The target is 7,8-dihydroneopterin aldolase from Bacteroidia, a folate-synthesis enzyme. The binder, an antibody Fv, sits on a mostly helical patch of its surface.

Target sequence: MTTQIRLDKMKFYAYHGVMEQERNVGNHFTVDLTITAPLEAATRTDALEDTINYAEVFAVVKREMDIPSRLLEHVGGRILASLKASFPQITALEVKVSKMSPPFGGDVESAAVILRETYKA

Starting antibody: VH: EVQLVESGGGLVQPDGSLRLSCAVSGYSAISILELNWIRQTPGKGLEWVASVYSSGSTQYNPSVKGRITISRDGSKNTFYLQMNSLRAEDTAVYYCAKADYREAPGALLVWGQGTLVTVSS VL: DIQLTQSPSSLSASVGDRVTITCRASKSLDDFPVAFLNWYQQKPGRAPKLLIYAASNLASGVPSRFSGSGSGTHFTLTISSLQPEDFATYYCQQNLSFPYTFGQGTKVEIK

The predicted pose of the binder on its target:
Amino acid sequence: MTTQIRLDKMKFYAYHGVMEQERNVGNHFTVDLTITAPLEAATRTDALEDTINYAEVFAVVKREMDIPSRLLEHVGGRILASLKASFPQITALEVKVSKMSPPFGGDVESAAVILRETYKA
Amino acid sequence: EVQLVESGGGLVQPDGSLRLSCAVSGYSAISILELNWIRQTPGKGLEWVASVYSSGSTQYNPSVKGRITISRDGSKNTFYLQMNSLRAEDTAVYYCAKADYREAPGALLVWGQGTLVTVSS
Amino acid sequence: DIQLTQSPSSLSASVGDRVTITCRASKSLDDFPVAFLNWYQQKPGRAPKLLIYAASNLASGVPSRFSGSGSGTHFTLTISSLQPEDFATYYCQQNLSFPYTFGQGTKVEIK
Repeated sequence: MTTQIRLDKMKFYAYHGVMEQERNVGNHFTVDLTITAPLEAATRTDALEDTINYAEVFAVVKREMDIPSRLLEHVGGRILASLKASFPQITALEVKVSKMSPPFGGDVESAAVILRETYKA
Repeated sequence: EVQLVESGGGLVQPDGSLRLSCAVSGYSAISILELNWIRQTPGKGLEWVASVYSSGSTQYNPSVKGRITISRDGSKNTFYLQMNSLRAEDTAVYYCAKADYREAPGALLVWGQGTLVTVSS
Repeated sequence: DIQLTQSPSSLSASVGDRVTITCRASKSLDDFPVAFLNWYQQKPGRAPKLLIYAASNLASGVPSRFSGSGSGTHFTLTISSLQPEDFATYYCQQNLSFPYTFGQGTKVEIK
């Protein structure tokens, strides 16, 4: 059995960006997250200790988003590292960090990076 | 079990400098997701001073920004608070505290015993 | 900055009493699914100790006579039956946004 937890469209106002104006003014971001972990025991036990608490996951993501980075890749990388450190049972992670209405003047609704990691069991 | 022990407090003159240490035992300092310095005075109560994250990112209370630097030395399993240009209002008991994200979303679960800093001429 | 105001600033109570302390925030501390409000107990000469996190969750090892409730800008800490070891100062703290801030404290004294 393969089990996953998804947190879709976590919304943040944050200050990531290469340009100084971006870091001063801020922008709207979303984070989409897929967590792969061995949660099979929770499907049988209904026990909280056998799963990953999504409120705890949200708190990790929020803290990393509250700390500015220049690059979306960097904030995405911090999210992956912090989640794995907090929840050692994670076997794979995918994070998508999206900046809404990027300031590049094009008709682009969002710019995003997607990072995927797998961890040895 | 994680333990934090502060040291380096004492009497210092105005405009002086002092470096506080937070020695970590039972856990690796480089694995701590968020380490905080909190200070306490009878007049102002508890005040958050600074945070350092596993990524190396830092955050400071605006009241101390520019005068105080938080850092980590993994080889010594120790965090530091470098305080410069000290003022009378910096007189306080200084605690280091580890945030927890696994049980409590960023709450300060593990505290040291505190070290007293006195700024007087 | 988010200001936290506790009521009362101090109170006197007897062992066995029900005690309620309130904390009001200058803006909502909710960022679903978390309410970013924590409660700490501090005895003289000691560091603060976490009691309640995320408004209503009891920290490990904390007696069940402690409970927290509330959301948005209004939060309460309740001690259902005060014990001798509960005479201390209690602080609320927000960790929603930097700078993190604490309430001014509520001292619970023996009557």

Numbering runs sequentially along each chain. The site includes the target's Ala55, Phe58, Ala59, Lys62, Arg63 and Ile67. All structures and outcomes here are model predictions, and experiments might show otherwise. Each candidate is built on the incumbent, the best design so far.

## Heavy-chain Asp100

Problem: Which is predicted to bind more tightly, heavy-chain D100N or the incumbent?

Solution: Neither; they look equivalent. Neither side chain steadily touches the target from this CDR-H3 position, so the charge appears dispensable. The incumbent stays.

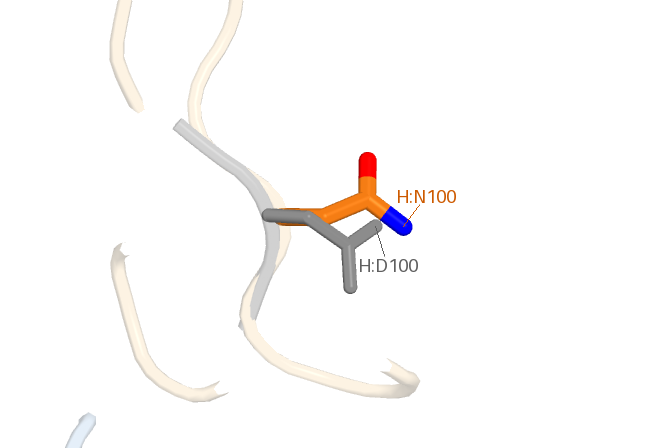
Heavy-chain D100N, with the old side chain gray and the new orange; target residues, blue in these close-ups, are too distant to appear. These views use one predicted model apiece and draw its polar contacts as dashes; the text follows the consensus of the predictions, so the two can differ.

## Substitutions across both chains

Problem: What affinity change is expected from heavy-chain Y101L with light-chain F36N and N95D?

Solution: A large decrease, with no reliable binding pose. In the incumbent, Tyr101 lies against the target's Ala59, Val60 and Arg63, Phe36 meets Phe58 and Lys62, and both Tyr101 and Asn95's backbone hydrogen-bond to Arg63. Losing two aromatic rings may matter, but the effects cannot be separated.

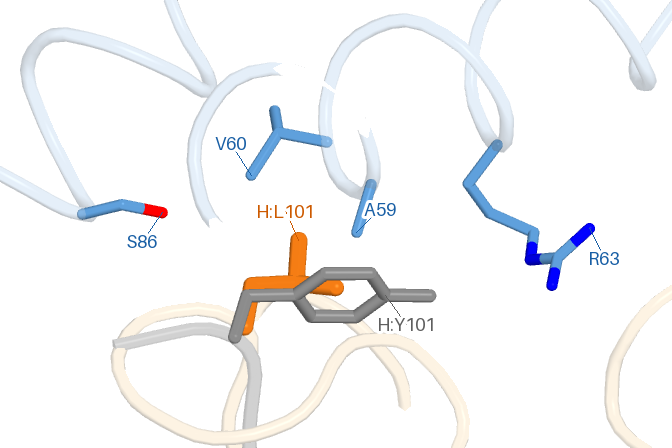
Heavy-chain Y101L, overlaid on the earlier pose, near target Ala59, Val60 and Arg63.

## Heavy-chain Gln59

Problem: Say we engineer in heavy-chain Q59M. Is the prediction gain, loss or no real change?

Solution: Gain, making this the incumbent. Both side chains only graze the target's Ile67 and Pro68 from CDR-H2, so contacts explain little. Methionine may better suit these nonpolar neighbours.

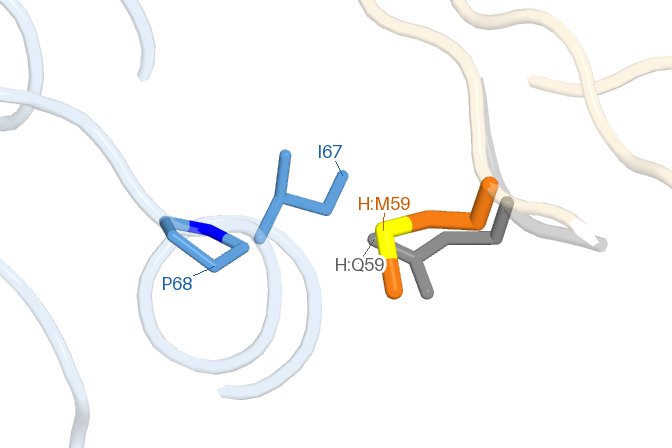
Heavy-chain Q59M beside target Ile67 and Pro68.

## Heavy-chain Leu33

Problem: Does heavy-chain L33S raise, lower or preserve predicted binding?

Solution: It lowers it. In CDR-H1, leucine brushes the target's Ser82, Ala85 and Ser86; serine brushes only Ser86. Light-chain Asp31 also trades its salt bridge to target Lys62 for packing, and light-chain Asn95 loses its bond to Arg63. Leucine's bulk may help seat the antibody.

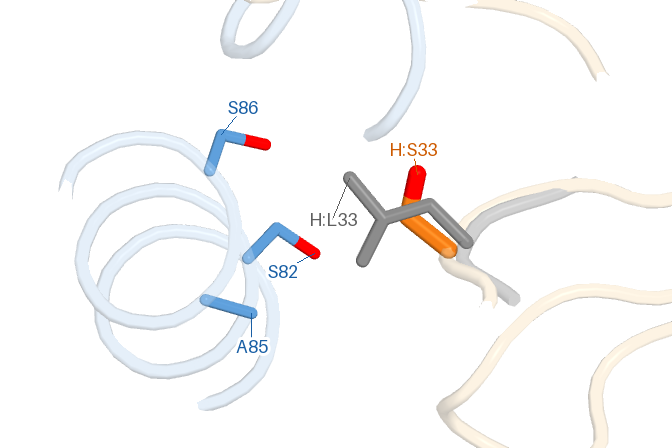
Heavy-chain L33S near target Ser82, Ala85 and Ser86.

## Heavy-chain Tyr53

Problem: Does heavy-chain Y53W improve modelled recognition of the target?

Solution: No, recognition worsens. Both rings reach from CDR-H2 to the target's Arg63 and Ile67, leaving the loss unexplained by contacts. The larger ring may fit less comfortably.

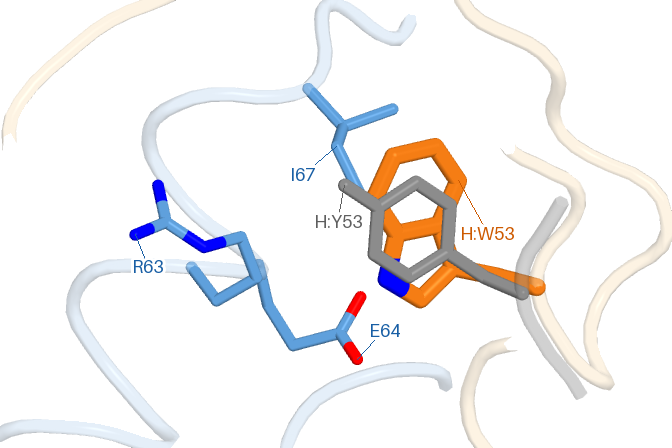
Heavy-chain Y53W with target Arg63, Glu64 and Ile67.

## Light-chain Phe36

Problem: Would light-chain F36E be predicted to mature affinity?

Solution: No, it erodes affinity severely, and no convincing pose emerges. This CDR-L1 ring normally rests against the target's Phe58 and Lys62. Glutamate could in principle pair with lysine, but the spot apparently needs nonpolar surface.

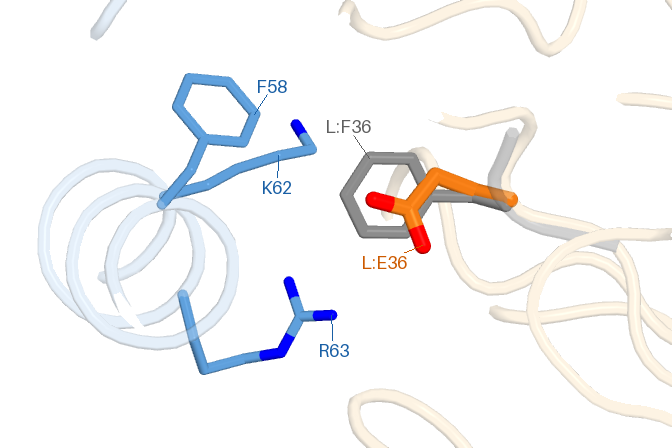
Light-chain F36E, overlaid on the earlier pose, near target Phe58, Lys62 and Arg63.

## Light-chain Asp31

Problem: Between light-chain D31E and the incumbent, which is predicted to bind more tightly?

Solution: They look equivalent, so Asp31 stays. Both acids touch the target's Phe58 from CDR-L1 and form a salt bridge with Lys62. The longer glutamate also leans on Lys62, without evident benefit.

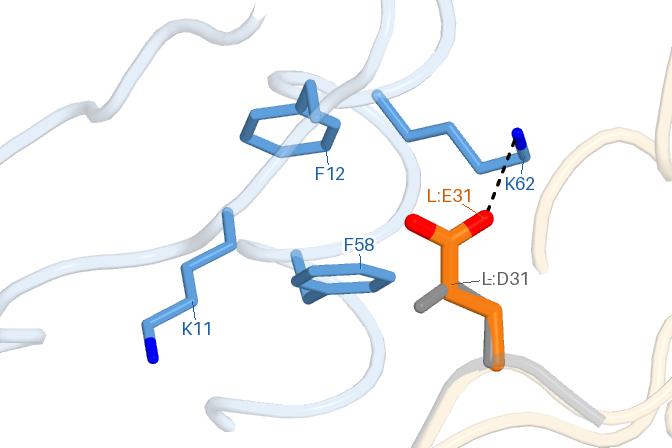
Light-chain D31E beside target Phe58 and Lys62.

## Heavy-chain Tyr53 again

Problem: What is the expected affinity change for heavy-chain Y53Q?

Solution: A decrease. Glutamine keeps the target's Ile67 but loses Arg63, although light-chain Phe98 now meets that arginine. Since tryptophan also falls short, tyrosine's particular size and shape seem to suit this position.

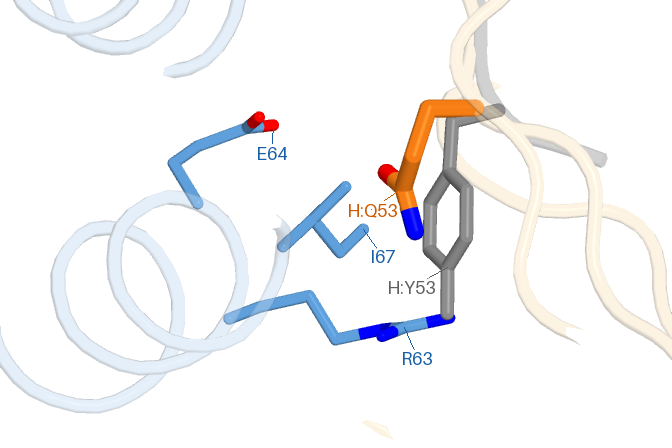
Heavy-chain Y53Q with target Arg63, Glu64 and Ile67.

## CDR-H2 and CDR-L3

Problem: Say we combine heavy-chain S57Q and M59I with light-chain Y100F. Is the prediction gain, loss or no real change?

Solution: Loss. Gln57 settles against the target's Ile67 and Arg78, which serine only skims, and hydrogen-bonds to Pro68's backbone. Ile59 firms up contact with Ile67 but leaves Pro68. Phe100 still touches Arg63 but lacks tyrosine's hydrogen bond. Added contacts evidently guarantee nothing, and no single substitution can be blamed.

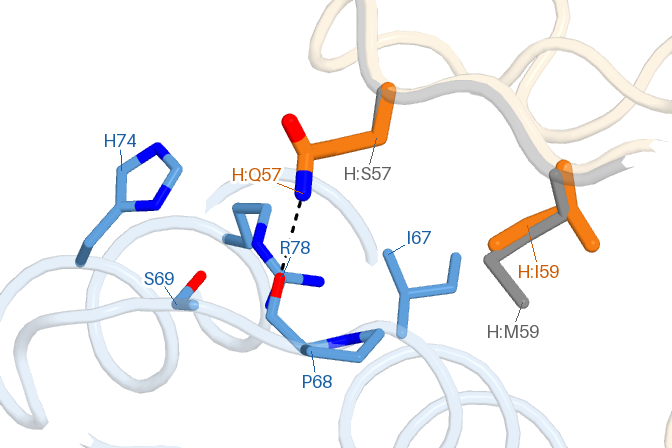
Heavy-chain S57Q and M59I near target Ile67, Pro68 and Arg78.

## Two tyrosines and a leucine

Problem: Do heavy-chain Y53S and Y101V with light-chain L96F raise, lower or preserve predicted binding?

Solution: They lower it sharply, leaving no dependable pose. In the incumbent, both tyrosines press on the target's Arg63, while Leu96's backbone bonds to Lys62. Shrinking both rings plausibly strips Arg63 of its cover, though no substitution is isolated.

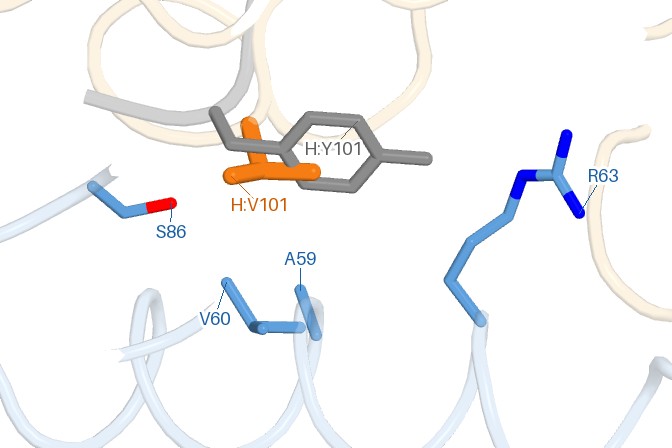
Heavy-chain Y101V near target Ala59, Val60, Arg63 and Ser86.

## Light-chain Asp31 again

Problem: Does light-chain D31S improve modelled recognition?

Solution: No; recognition is essentially unaffected, and Asp31 stays. Serine keeps the target's Phe58 but gives up the Lys62 salt bridge. Hydrogen bonds to Arg63 from heavy-chain Tyr101 and light-chain Asn95 and Tyr100 also vanish, suggesting these polar links are not essential.

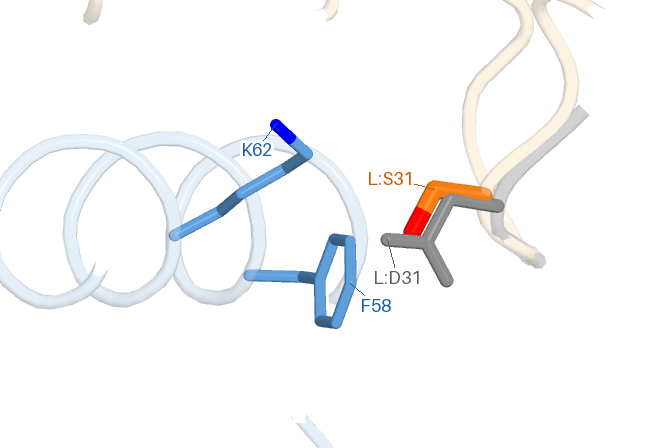
Light-chain D31S beside target Phe58 and Lys62.

## Light-chain Asn95

Problem: Would light-chain N95D count as affinity-maturing in the model?

Solution: No, it erodes affinity. In CDR-L3, a salt bridge to the target's Arg63 replaces the backbone hydrogen bond. Despite some new contacts elsewhere, heavy-chain Tyr53 loses touch with Arg63, and heavy-chain Tyr101 loses its Arg63 bond and Ala59 contact. The charge may draw the arginine out of a better arrangement.

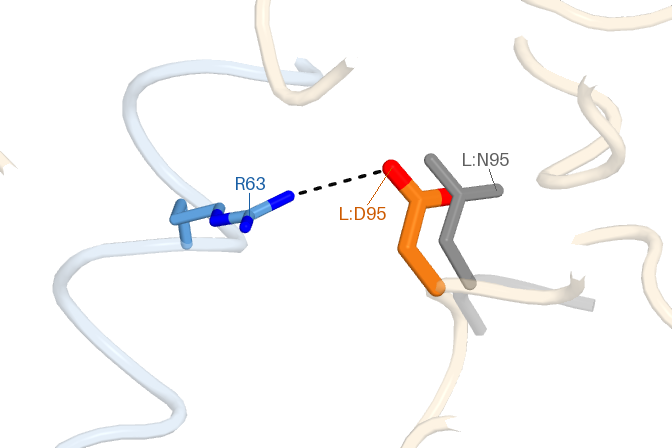
Light-chain N95D beside target Arg63.

## Light-chain Asn95 again

Problem: Which is predicted to bind more tightly, light-chain N95H or the incumbent?

Solution: The incumbent, by far; the candidate finds no credible pose. Although Asn95 bonds to the target's Arg63 through its backbone, its side chain evidently matters. With aspartate also losing, the position seems to favor something compact and neutral.

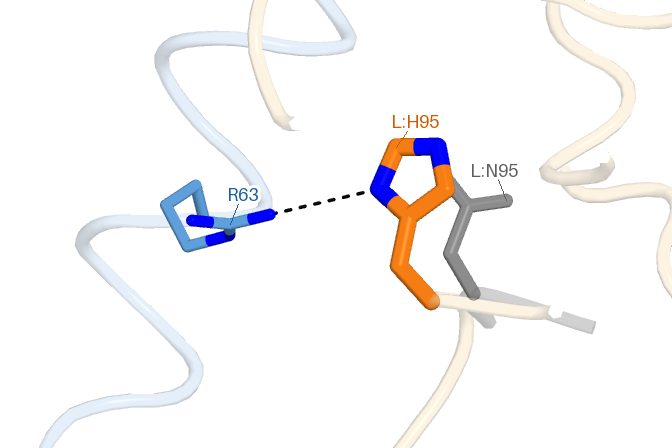
Light-chain N95H beside target Arg63.

## CDR-L1 and CDR-L3

Problem: What affinity change is expected from light-chain V34I, L96F and Y100F together?

Solution: An increase, and all three enter the incumbent. Ile34 extends valine's contact with the target's Ala55 to include Ala59. Phe96 retains the backbone bond to Lys62, and Phe100 stays against Arg63 without hydrogen bonding. Elsewhere in the light chain, Phe98 gains Arg63 while Phe36 loses Phe58. Extra nonpolar surface may help, but the credit belongs to the group.

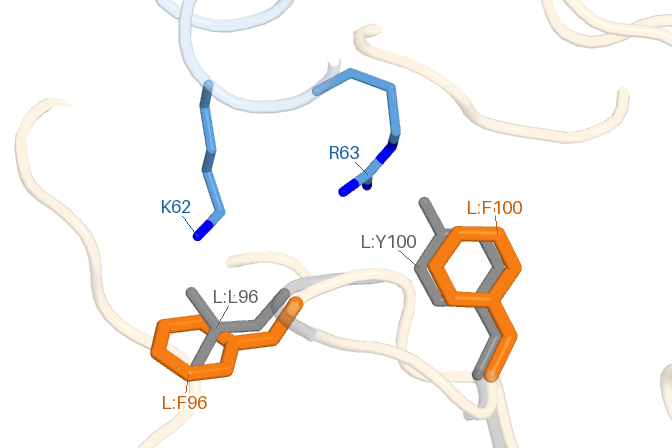
Light-chain L96F and Y100F beside target Lys62 and Arg63.

## Heavy-chain Pro105

Problem: Say we introduce heavy-chain P105L. Is the prediction gain, loss or no real change?

Solution: Gain, and the substitution is kept. In CDR-H3, proline touches the target's Ala59, whereas leucine reaches Ala55 and Glu56. Light-chain Phe36 also regains Phe58. A longer, more flexible side chain may cover the helix better.

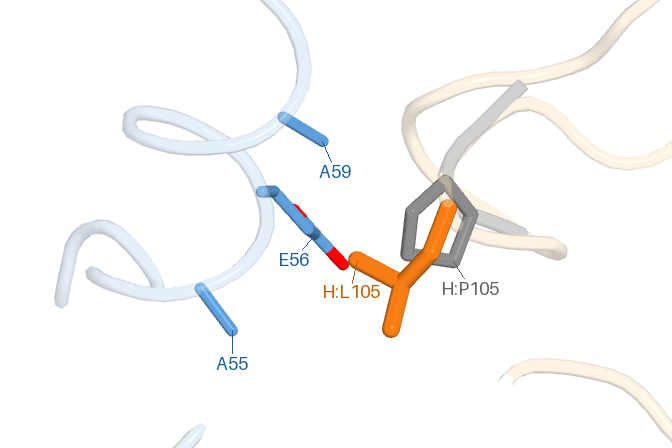
Heavy-chain P105L near target Ala55, Glu56 and Ala59.

## What the target wants

The best design carries heavy-chain Q59M and P105L with light-chain V34I, L96F and Y100F. It is predicted to bind far better than the start, with a confidently modelled interface.

Its sequence: VH: EVQLVESGGGLVQPDGSLRLSCAVSGYSAISILELNWIRQTPGKGLEWVASVYSSGSTMYNPSVKGRITISRDGSKNTFYLQMNSLRAEDTAVYYCAKADYREALGALLVWGQGTLVTVSS VL: DIQLTQSPSSLSASVGDRVTITCRASKSLDDFPIAFLNWYQQKPGRAPKLLIYAASNLASGVPSRFSGSGSGTHFTLTISSLQPEDFATYYCQQNFSFPFTFGQGTKVEIK

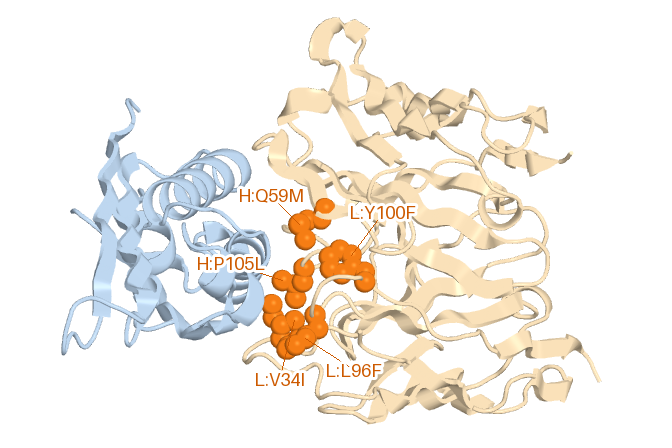
The final complex, target pale blue and antibody pale orange, with substituted side chains as orange spheres.

The predictions favor aromatic rings around the target's Arg63: heavy-chain Tyr53 and Tyr101, and light-chain Phe98 and Phe100, with neutral light-chain Asn95 alongside. Target Phe58 and Lys62 suit light-chain Phe36, while light-chain position 31 accepts either acid or serine.

Nonpolar side chains are favored at the edges: heavy-chain Met59 by Ile67 and Pro68, and heavy-chain Leu105 and light-chain Ile34 by Ala55. Heavy-chain Arg102 forms a salt bridge with target Glu56 and touches Ser86 and Phe87, though its contribution is untested.

The predictions argue against shrinking heavy-chain Leu33, replacing heavy-chain Tyr53 or light-chain Asn95, and putting acids at light-chain 36 or 95 merely because the target is positively charged nearby.